Refining a minibinder against a Cupriavidus surface protein

A tryptophan sits midway along an exposed strand of the target, an RT0821/Lpp0805 family surface protein from Cupriavidus, and a 63-residue minibinder is modelled against it. Every structure here is a prediction, and every statement about binding is inferred from those structures rather than measured.

Target sequence: MTSRNLLTALALCATLSGVTTPVDAYFEHPLSGTVIGSMNKTEKDELLRAVNGVLDDGADRTAVPWSYPATGSRTEIKGKLTPIKSTTDQGQSCRQLNIRLQRAQKSGNWTGWFCKQSDGRWLSRKVPN

Starting binder: DIEEDKEFLRIIEENDEYTYDFRLYLDEEKKQIIVRAYIYSDDGVEIYEDTFDTLEEFFESFA

Predicted starting complex, target first:
């Protein structure tokens, strides 16, 4: 049984108490190789803004191109945001969204369900089939 | 129904060295997100599991 994981180790380091080893940086390698792990806060915020716009206004089965330009040493991010299907679940409007991302030699393919809350926010949760 | 596919979000990422498969599940009783991560390389697969309170917390763990 091999149960050590990078996510748990990172969380423990963030709440350090009584153990003073400087482990903050050791987590970086395997996850920095993903598109999402390469993104800074501004890049993530802009993607989230685009996701919310497509969930609000995008047509099912219609890909919406999205991109974030290269800046300095940071390479461009290209994406396509595609609502796949829409339904009502527990009285909420719910949509399945596919997100395809490319940055340099990294690619991402995300698929998930989001449901609109009474305050207008989209919450990611499962929708029974 | 025996089917266990209850993930609400699946994230597949690839680069020259690794393929990452993150499967995100809701624990509705605890109001937490359970992430199971499979990371594939030429040397095999590493499996990780962790929990987060929000999706934003999970995305920030990649920093």
């Amino acid at each position: 049984m091999t149960s050590r994981n990078l996510l748990t180790a990172l969380a423990l380091c963030a709440t350090l108490s009584g153990v003073t080893t400087p482990v903050d940086a050791y987590f970086e390698h395997p996850l920095s190789g993903t598109v999402i792990g390469s993104m800074n806060k501004t890049e993530k915020d802009e993607l989230l803004r685009a996701v919310n716009g497509v969930l609000d206004d995008g047509a099912d089965r219609t890909a919406v191109p999205w991109s974030y330009p290269a800046t300095g040493s940071r390479t461009e991010i290209k994406g396509k945001l595609t609502p796949i299907k829409s339904t009502t679940d527990q009285g909420q409007s719910c949509r399945q969204l596919n997100i395809r991302l490319q940055r340099a030699q990294k690619s991402g393919n995300w698929t998930g369900w989001f449901c609109k809350q009474s305050d207008g926010r989209w919450l990611s949760r499962k929708v029974p089939n | 129904d025996i089917e266990e596919d209850k993930e609400f979000l699946r994230i597949i990422e690839e680069n020259d060295e690794y393929t990452y498969d993150f499967r995100l599940y809701l624990d509705e009783e605890k109001k937490q997100i359970i992430v199971r991560a499979y990371i594939y390389s030429d040397d095999g697969v590493e499996i990780y599991e962790d929990t987060f309170d929000t999706l934003e917390e999970f995305f920030e763990s990649f920093a």

That tryptophan is the target's Trp110. The binder's first strand pairs with the stretch around it, making backbone hydrogen bonds from Ser107 to Trp113. Alongside, the binder's Tyr20, Phe22, Phe59 and Phe62 cover a largely nonpolar patch formed by the target's Pro30, Leu31, Thr34 and Ile36. All mutations are in the binder, and each trial is built on and compared with the best design so far.

1. Aspartate in place of Lys6 ranks better. The lysine, in the loop before the first strand, only grazes the target's Lys126, whereas the aspartate forms a salt bridge with it. Exchanging like charges for opposite ones probably explains the gain. Asp6 is carried forward.

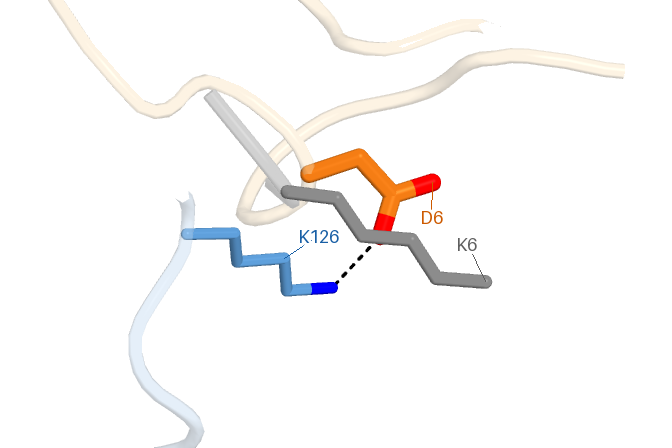
Aspartate in place of Lys6 near the target's Lys126, with the old side chain gray, the new one orange and target residues blue. These views use one predicted model apiece and draw its polar contacts as dashes; the text counts only contacts that most of the models share.

2. Proline in place of Asn15, aspartate in place of Glu49 and tyrosine in place of Phe62 rank far worse. The model cannot place this binder reliably. Proline cannot reproduce Asn15's hydrogen bond to the backbone of the target's Gly33, and tyrosine adds a hydroxyl where Phe62 meets the target's Leu31 and Ile36. Either could be costly, while Glu49 has no lasting contact to lose.

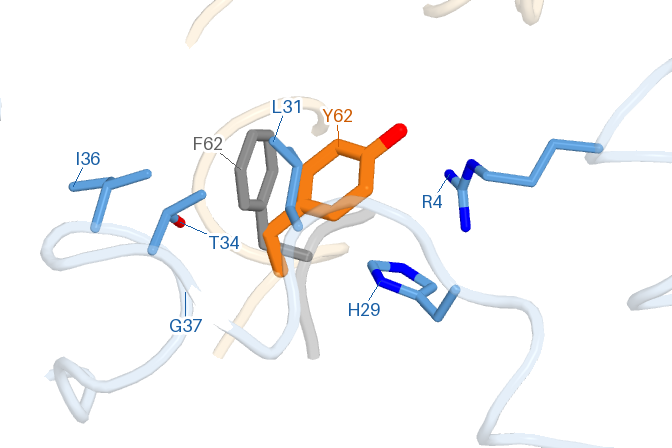
Tyrosine in place of Phe62, with the target's Leu31, Thr34, Ile36 and Gly37.

3. With serine in place of Asp6, glutamate in place of Phe8 and glutamate in place of Asp16, predicted affinity is far lower. Serine still touches the target's Lys126 but cannot form a salt bridge. Glu8 hydrogen-bonds to the target's Ser124, yet lacks Phe8's backbone pairing with Trp113, and the binder shifts. Position 16 keeps its contact with the target's Gln105, so the first two mutations are the likelier causes.

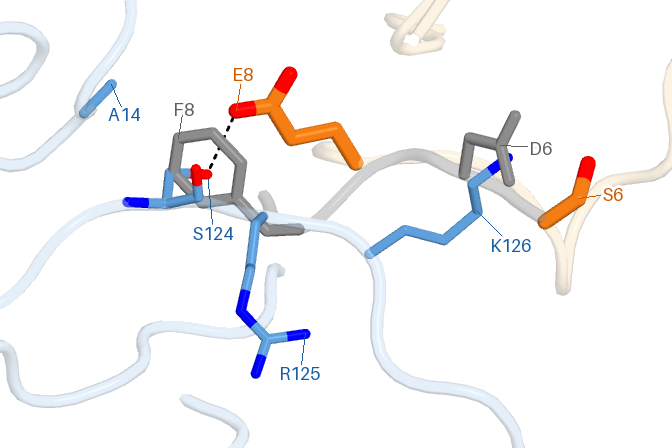
Glutamate in place of Phe8 and serine in place of Asp6, with the target's Ser124, Arg125 and Lys126.

4. Glutamate in place of Asp6, glutamine in place of Ile39 and methionine in place of Asp50 score below the best design so far. Despite its charge, the longer Glu6 makes no salt bridge to the target's Lys126. Gln39 gives up isoleucine's contact with the target's His29, and Met50 reaches its Val23 as the binder moves. Reach may matter as well as charge at position 6, though this trial cannot isolate that.

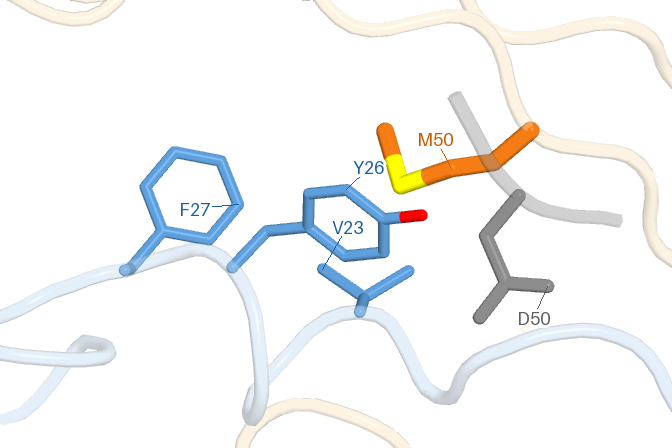
Methionine in place of Asp50, with the target's Val23, Tyr26 and Phe27.

5. Asparagine in place of Phe8, phenylalanine in place of Ile12 and tyrosine in place of Phe22 make the binder far less likely to bind, by the model. The strand pairing survives, Asn8 adds hydrogen bonds to the target's Ser124, Phe12 leans on its Asn109, and Tyr22 stays against its Leu31. The contacts offer little explanation, though small polar asparagine may be a poor substitute for a ring lying along the target's Arg125 and Lys126.

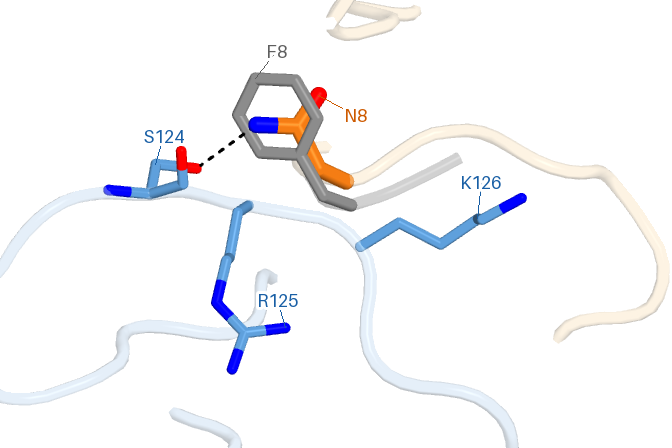
Asparagine in place of Phe8, with the target's Ser124, Arg125 and Lys126.

6. The combination of valine in place of Phe22, glutamine in place of Glu49 and leucine in place of Phe52 is computed to be strongly unfavorable. No dependable binding position emerges. Phe22 rests against the target's Leu31 and Phe52 against its Phe27, so shrinking both may leave gaps at the interface or in the binder's own core.

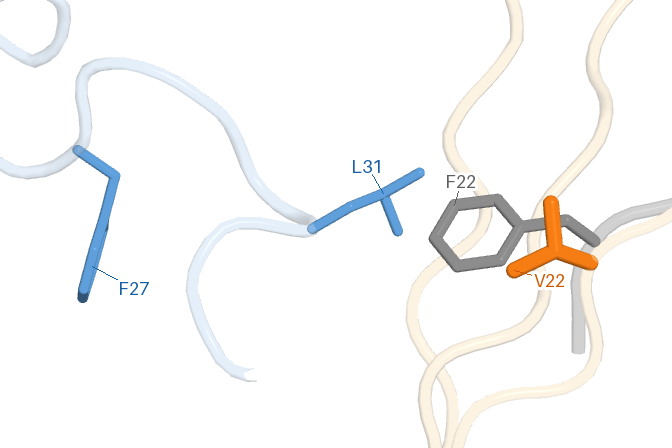
Valine in place of Phe22, with the target's Phe27 and Leu31.

7. Leucine in place of Ile12, phenylalanine in place of Asp16 and glutamate in place of Asp50 rank far worse. The predicted complex is too uncertain to show new contacts. Ile12 pairs with the target's Asn109, and leucine is generally less suited to a strand. The bulky ring at position 16, beside the target's polar Gln105, is another possible cause.

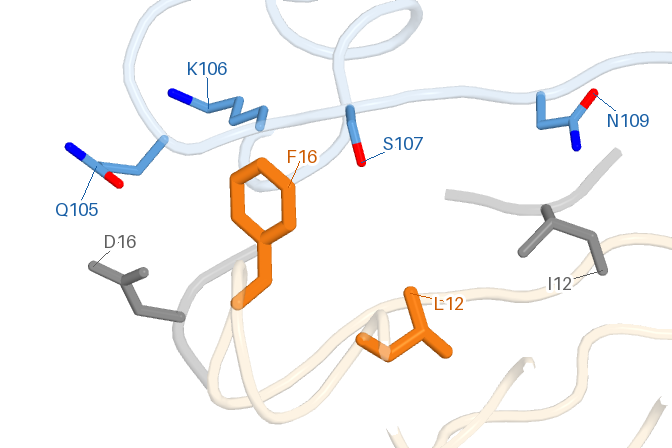
Phenylalanine in place of Asp16 and leucine in place of Ile12, laid onto the earlier design's pose, with the target's Gln105, Lys106, Ser107 and Asn109.

8. Alanine in place of Glu46, arginine in place of Asp50 and tyrosine in place of Phe58 leave predicted affinity about the same. Arg50 settles against the target's Phe27, while Tyr58 and the binder's Phe52 lose touch with it. Ala46 drops a faint contact with the target's His29. Gains and losses may cancel here, and none of the mutations is kept.

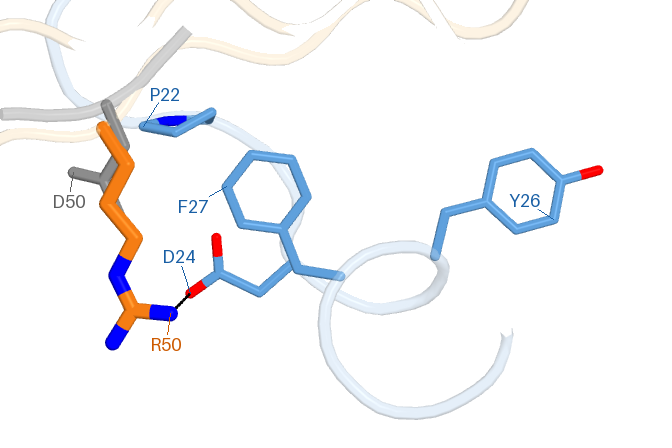
Arginine in place of Asp50, with the target's Tyr26 and Phe27.

9. With tyrosine in place of Glu7, glycine in place of Asp50 and proline in place of Asp53, the design scores about level with the best design so far. Loop positions 7 and 53 stay clear of the target, and position 50 merely trades glancing contacts with its Tyr26 and Phe27 for others with Asp24 and Ala25. These peripheral mutations are not carried forward.

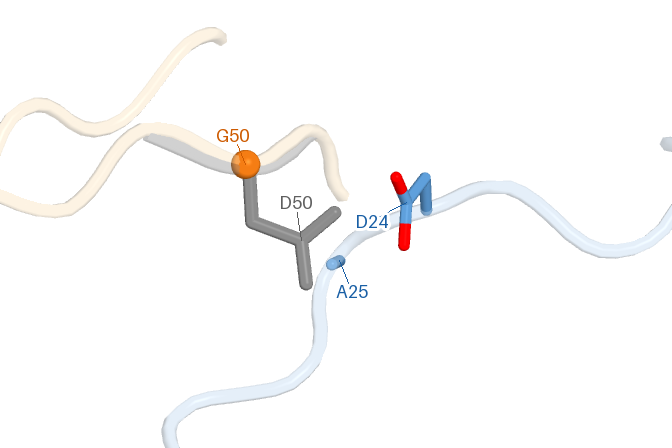
Glycine in place of Asp50, with the old binder laid onto the new pose near the target's Asp24 and Ala25.

10. Lysine in place of Phe59 ranks far worse. This helix position loses its contact with the target's Ile36, and the new side chain only brushes the like-charged Lys44. The binder shifts, and its Tyr20, Phe52 and Phe62 also lose contacts. This single mutation suggests that the spot needs a nonpolar side chain and accommodates a positive charge poorly.

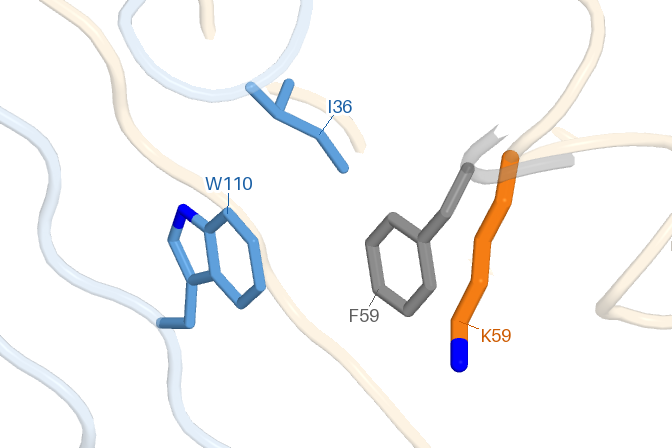
Lysine in place of Phe59, with the target's Ile36 and Trp110.

11. By the model, phenylalanine in place of Ile11, glutamate in place of Tyr20 and glutamine in place of Phe62 make binding far less likely. The binder has no trustworthy placement. Ile11's neighbor is the target's Trp110, which a larger ring might crowd. Tyr20 and Phe62 both cover the target's Leu31 and Thr34, so polar replacements probably strip that patch of its partners.

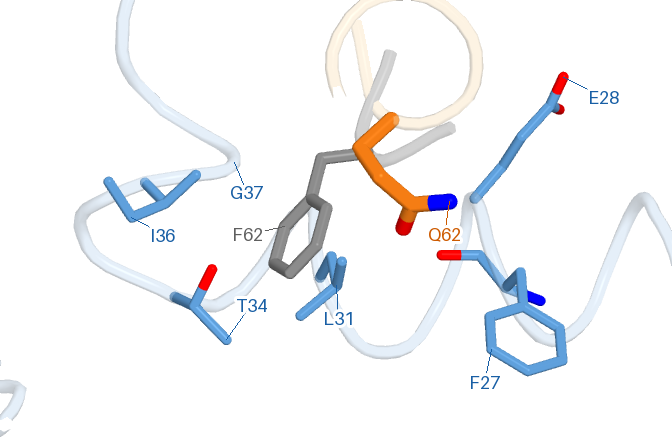
Glutamine in place of Phe62, with the target's Leu31, Thr34, Ile36 and Gly37.

12. Predicted affinity is far lower with lysine in place of Leu55, tyrosine in place of Phe58 and tyrosine in place of Phe59. The model settles on no clear arrangement. All three make the binder's helix more polar where it faces the target's Ser124, Phe27 and Ile36. Tyr58 also appears in the neutral trial 8, which casts more suspicion on the other two.

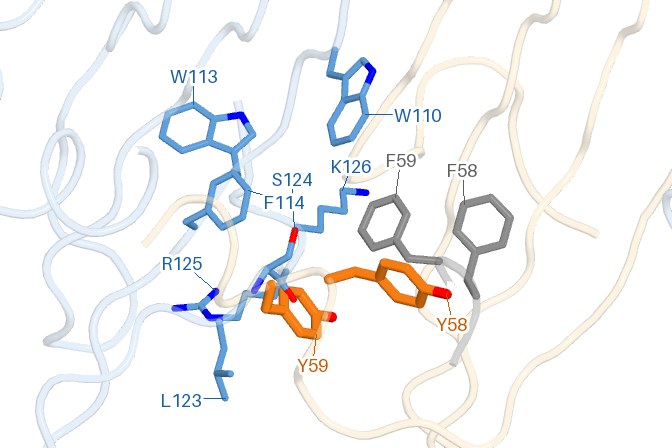
Tyrosines in place of Phe58 and Phe59, laid onto the earlier design's pose, with target residues including Trp110, Phe114 and Ser124.

13. Glycine in place of Asp50, on its own, ranks about the same. Aspartate only skims the target's Tyr26 and Phe27, and glycine still skims Tyr26. The side chain apparently contributes little, and the best design so far stands.

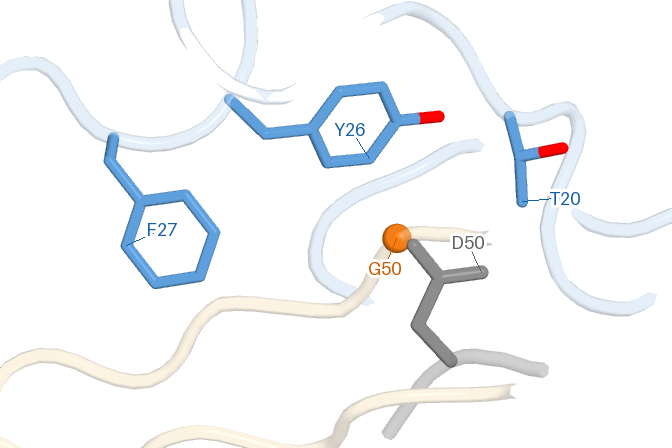
Glycine in place of Asp50, with the target's Tyr26 and Phe27.

14. Proline in place of Asp16, glutamate in place of Ile47 and isoleucine in place of Phe59 score above the best design so far. Ile59 keeps the contact with the target's Ile36 and also meets Trp110 and Lys44, with a backbone hydrogen bond to the latter. Its branched shape may fit well, although Phe59 makes similar contacts in the starting model. Pro16 stays beside the target's Gln105 and may stiffen its loop, while Glu47 makes no lasting contact. The three share the credit and are carried forward.

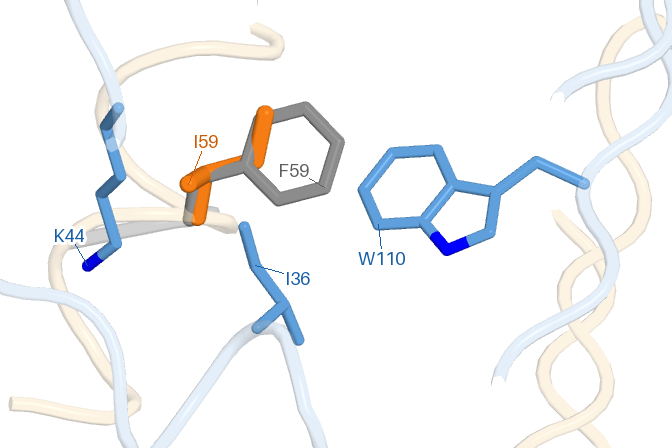
Isoleucine in place of Phe59, with the old binder laid onto the new pose near the target's Ile36, Lys44 and Trp110.

15. Phenylalanine in place of Leu9, valine in place of Ile59 and aspartate in place of Ser61 are computed to be unfavorable. Val59 retains isoleucine's partners, and position 61 remains off the interface. Phe9 spreads beyond the target's Trp110 to Thr111, Gly112, Phe114 and Ser124, and the binder shifts. The ring may be too bulky, a reminder that touching more residues need not mean fitting better.

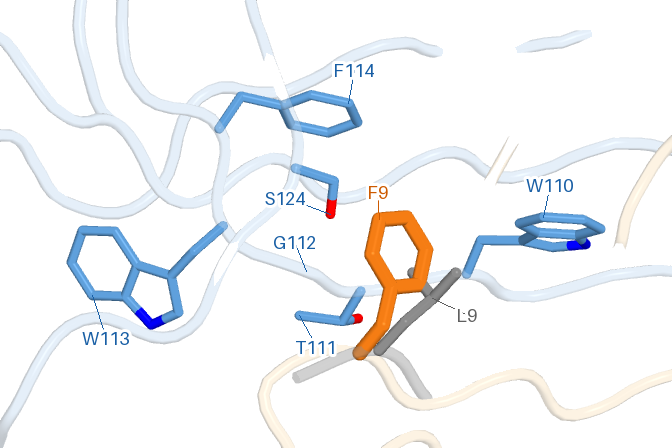
Phenylalanine in place of Leu9, with the target's Trp110 through Phe114 and Ser124.

16. With isoleucine in place of Glu7, lysine in place of Glu14 and tryptophan in place of Leu26, predicted affinity is higher. The binder shifts, but Lys14 keeps the backbone pairing with the target's Ser107, and positions 7 and 26 have no stable target contact before or after. The contacts do not account for the gain. All three mutations are kept.

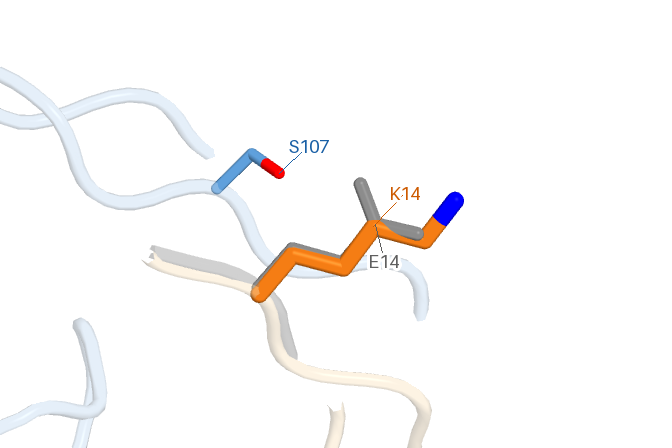
Lysine in place of Glu14, with the target's Ser107.

17. Serine in place of Ile12 ranks worse. The backbone hydrogen bonding to the target's Asn109 persists, although the binder moves and its Asn15 picks up a contact with the target's Lys106. Isoleucine's branched side chain favors a strand, so it may hold the pairing edge in shape better than serine does. Ile12 stays.

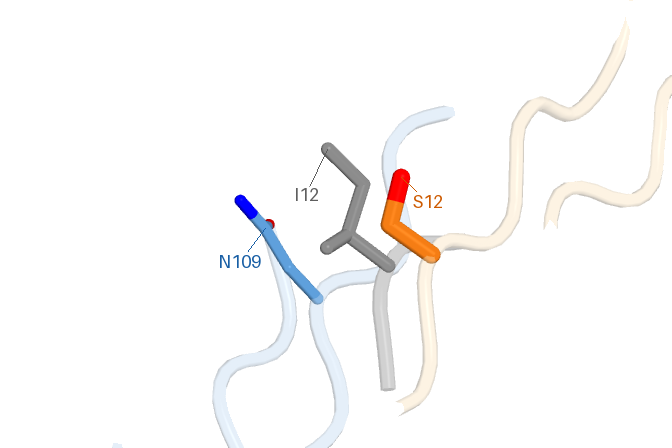
Serine in place of Ile12, with the target's Asn109.

The best design overall comes from trial 16. It carries Asp6, Ile7, Lys14, Pro16, Trp26, Glu47 and Ile59, ranks far better than the start, and has a confidently predicted interface.

Final binder: DIEEDDIFLRIIEKNPEYTYDFRLYWDEEKKQIIVRAYIYSDDGVEEYEDTFDTLEEFIESFA

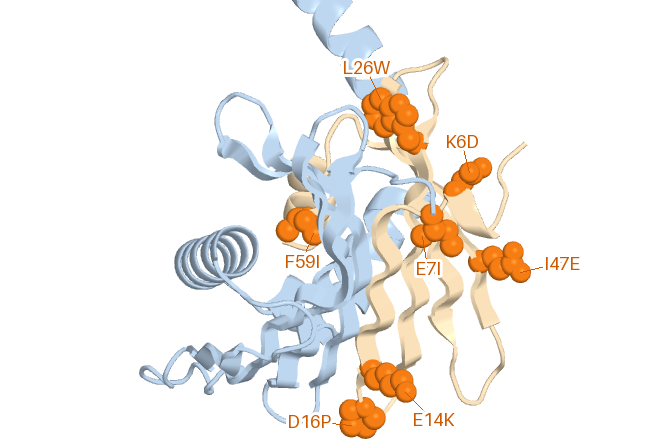
The whole final complex, with the target pale blue, the binder pale orange and side chains that differ from the start as orange spheres.

The predictions favor a binder whose positions 8, 10, 12 and 14 pair with the target's strand from Trp113 to Ser107, with isoleucine at 12 and an aromatic ring at 8. They favor a short acidic side chain at 6, opposite the target's Lys126, and medium-sized aliphatic ones at 9, 11 and 59 around its Trp110. The binder's Tyr20 and Phe62 cover the target's Leu31 and Thr34, while Glu13 and Asn15 supply hydrogen bonds nearby, though these four are never changed alone. Position 50 appears tolerant.

The clearest things to avoid are lysine at 6 or 59 and serine at 12. Less certainly, since the evidence comes from combined mutations, the predictions disfavor extra bulk beside the target's Trp110 and smaller or more polar replacements for the binder's rings at 8, 20, 22 and 62.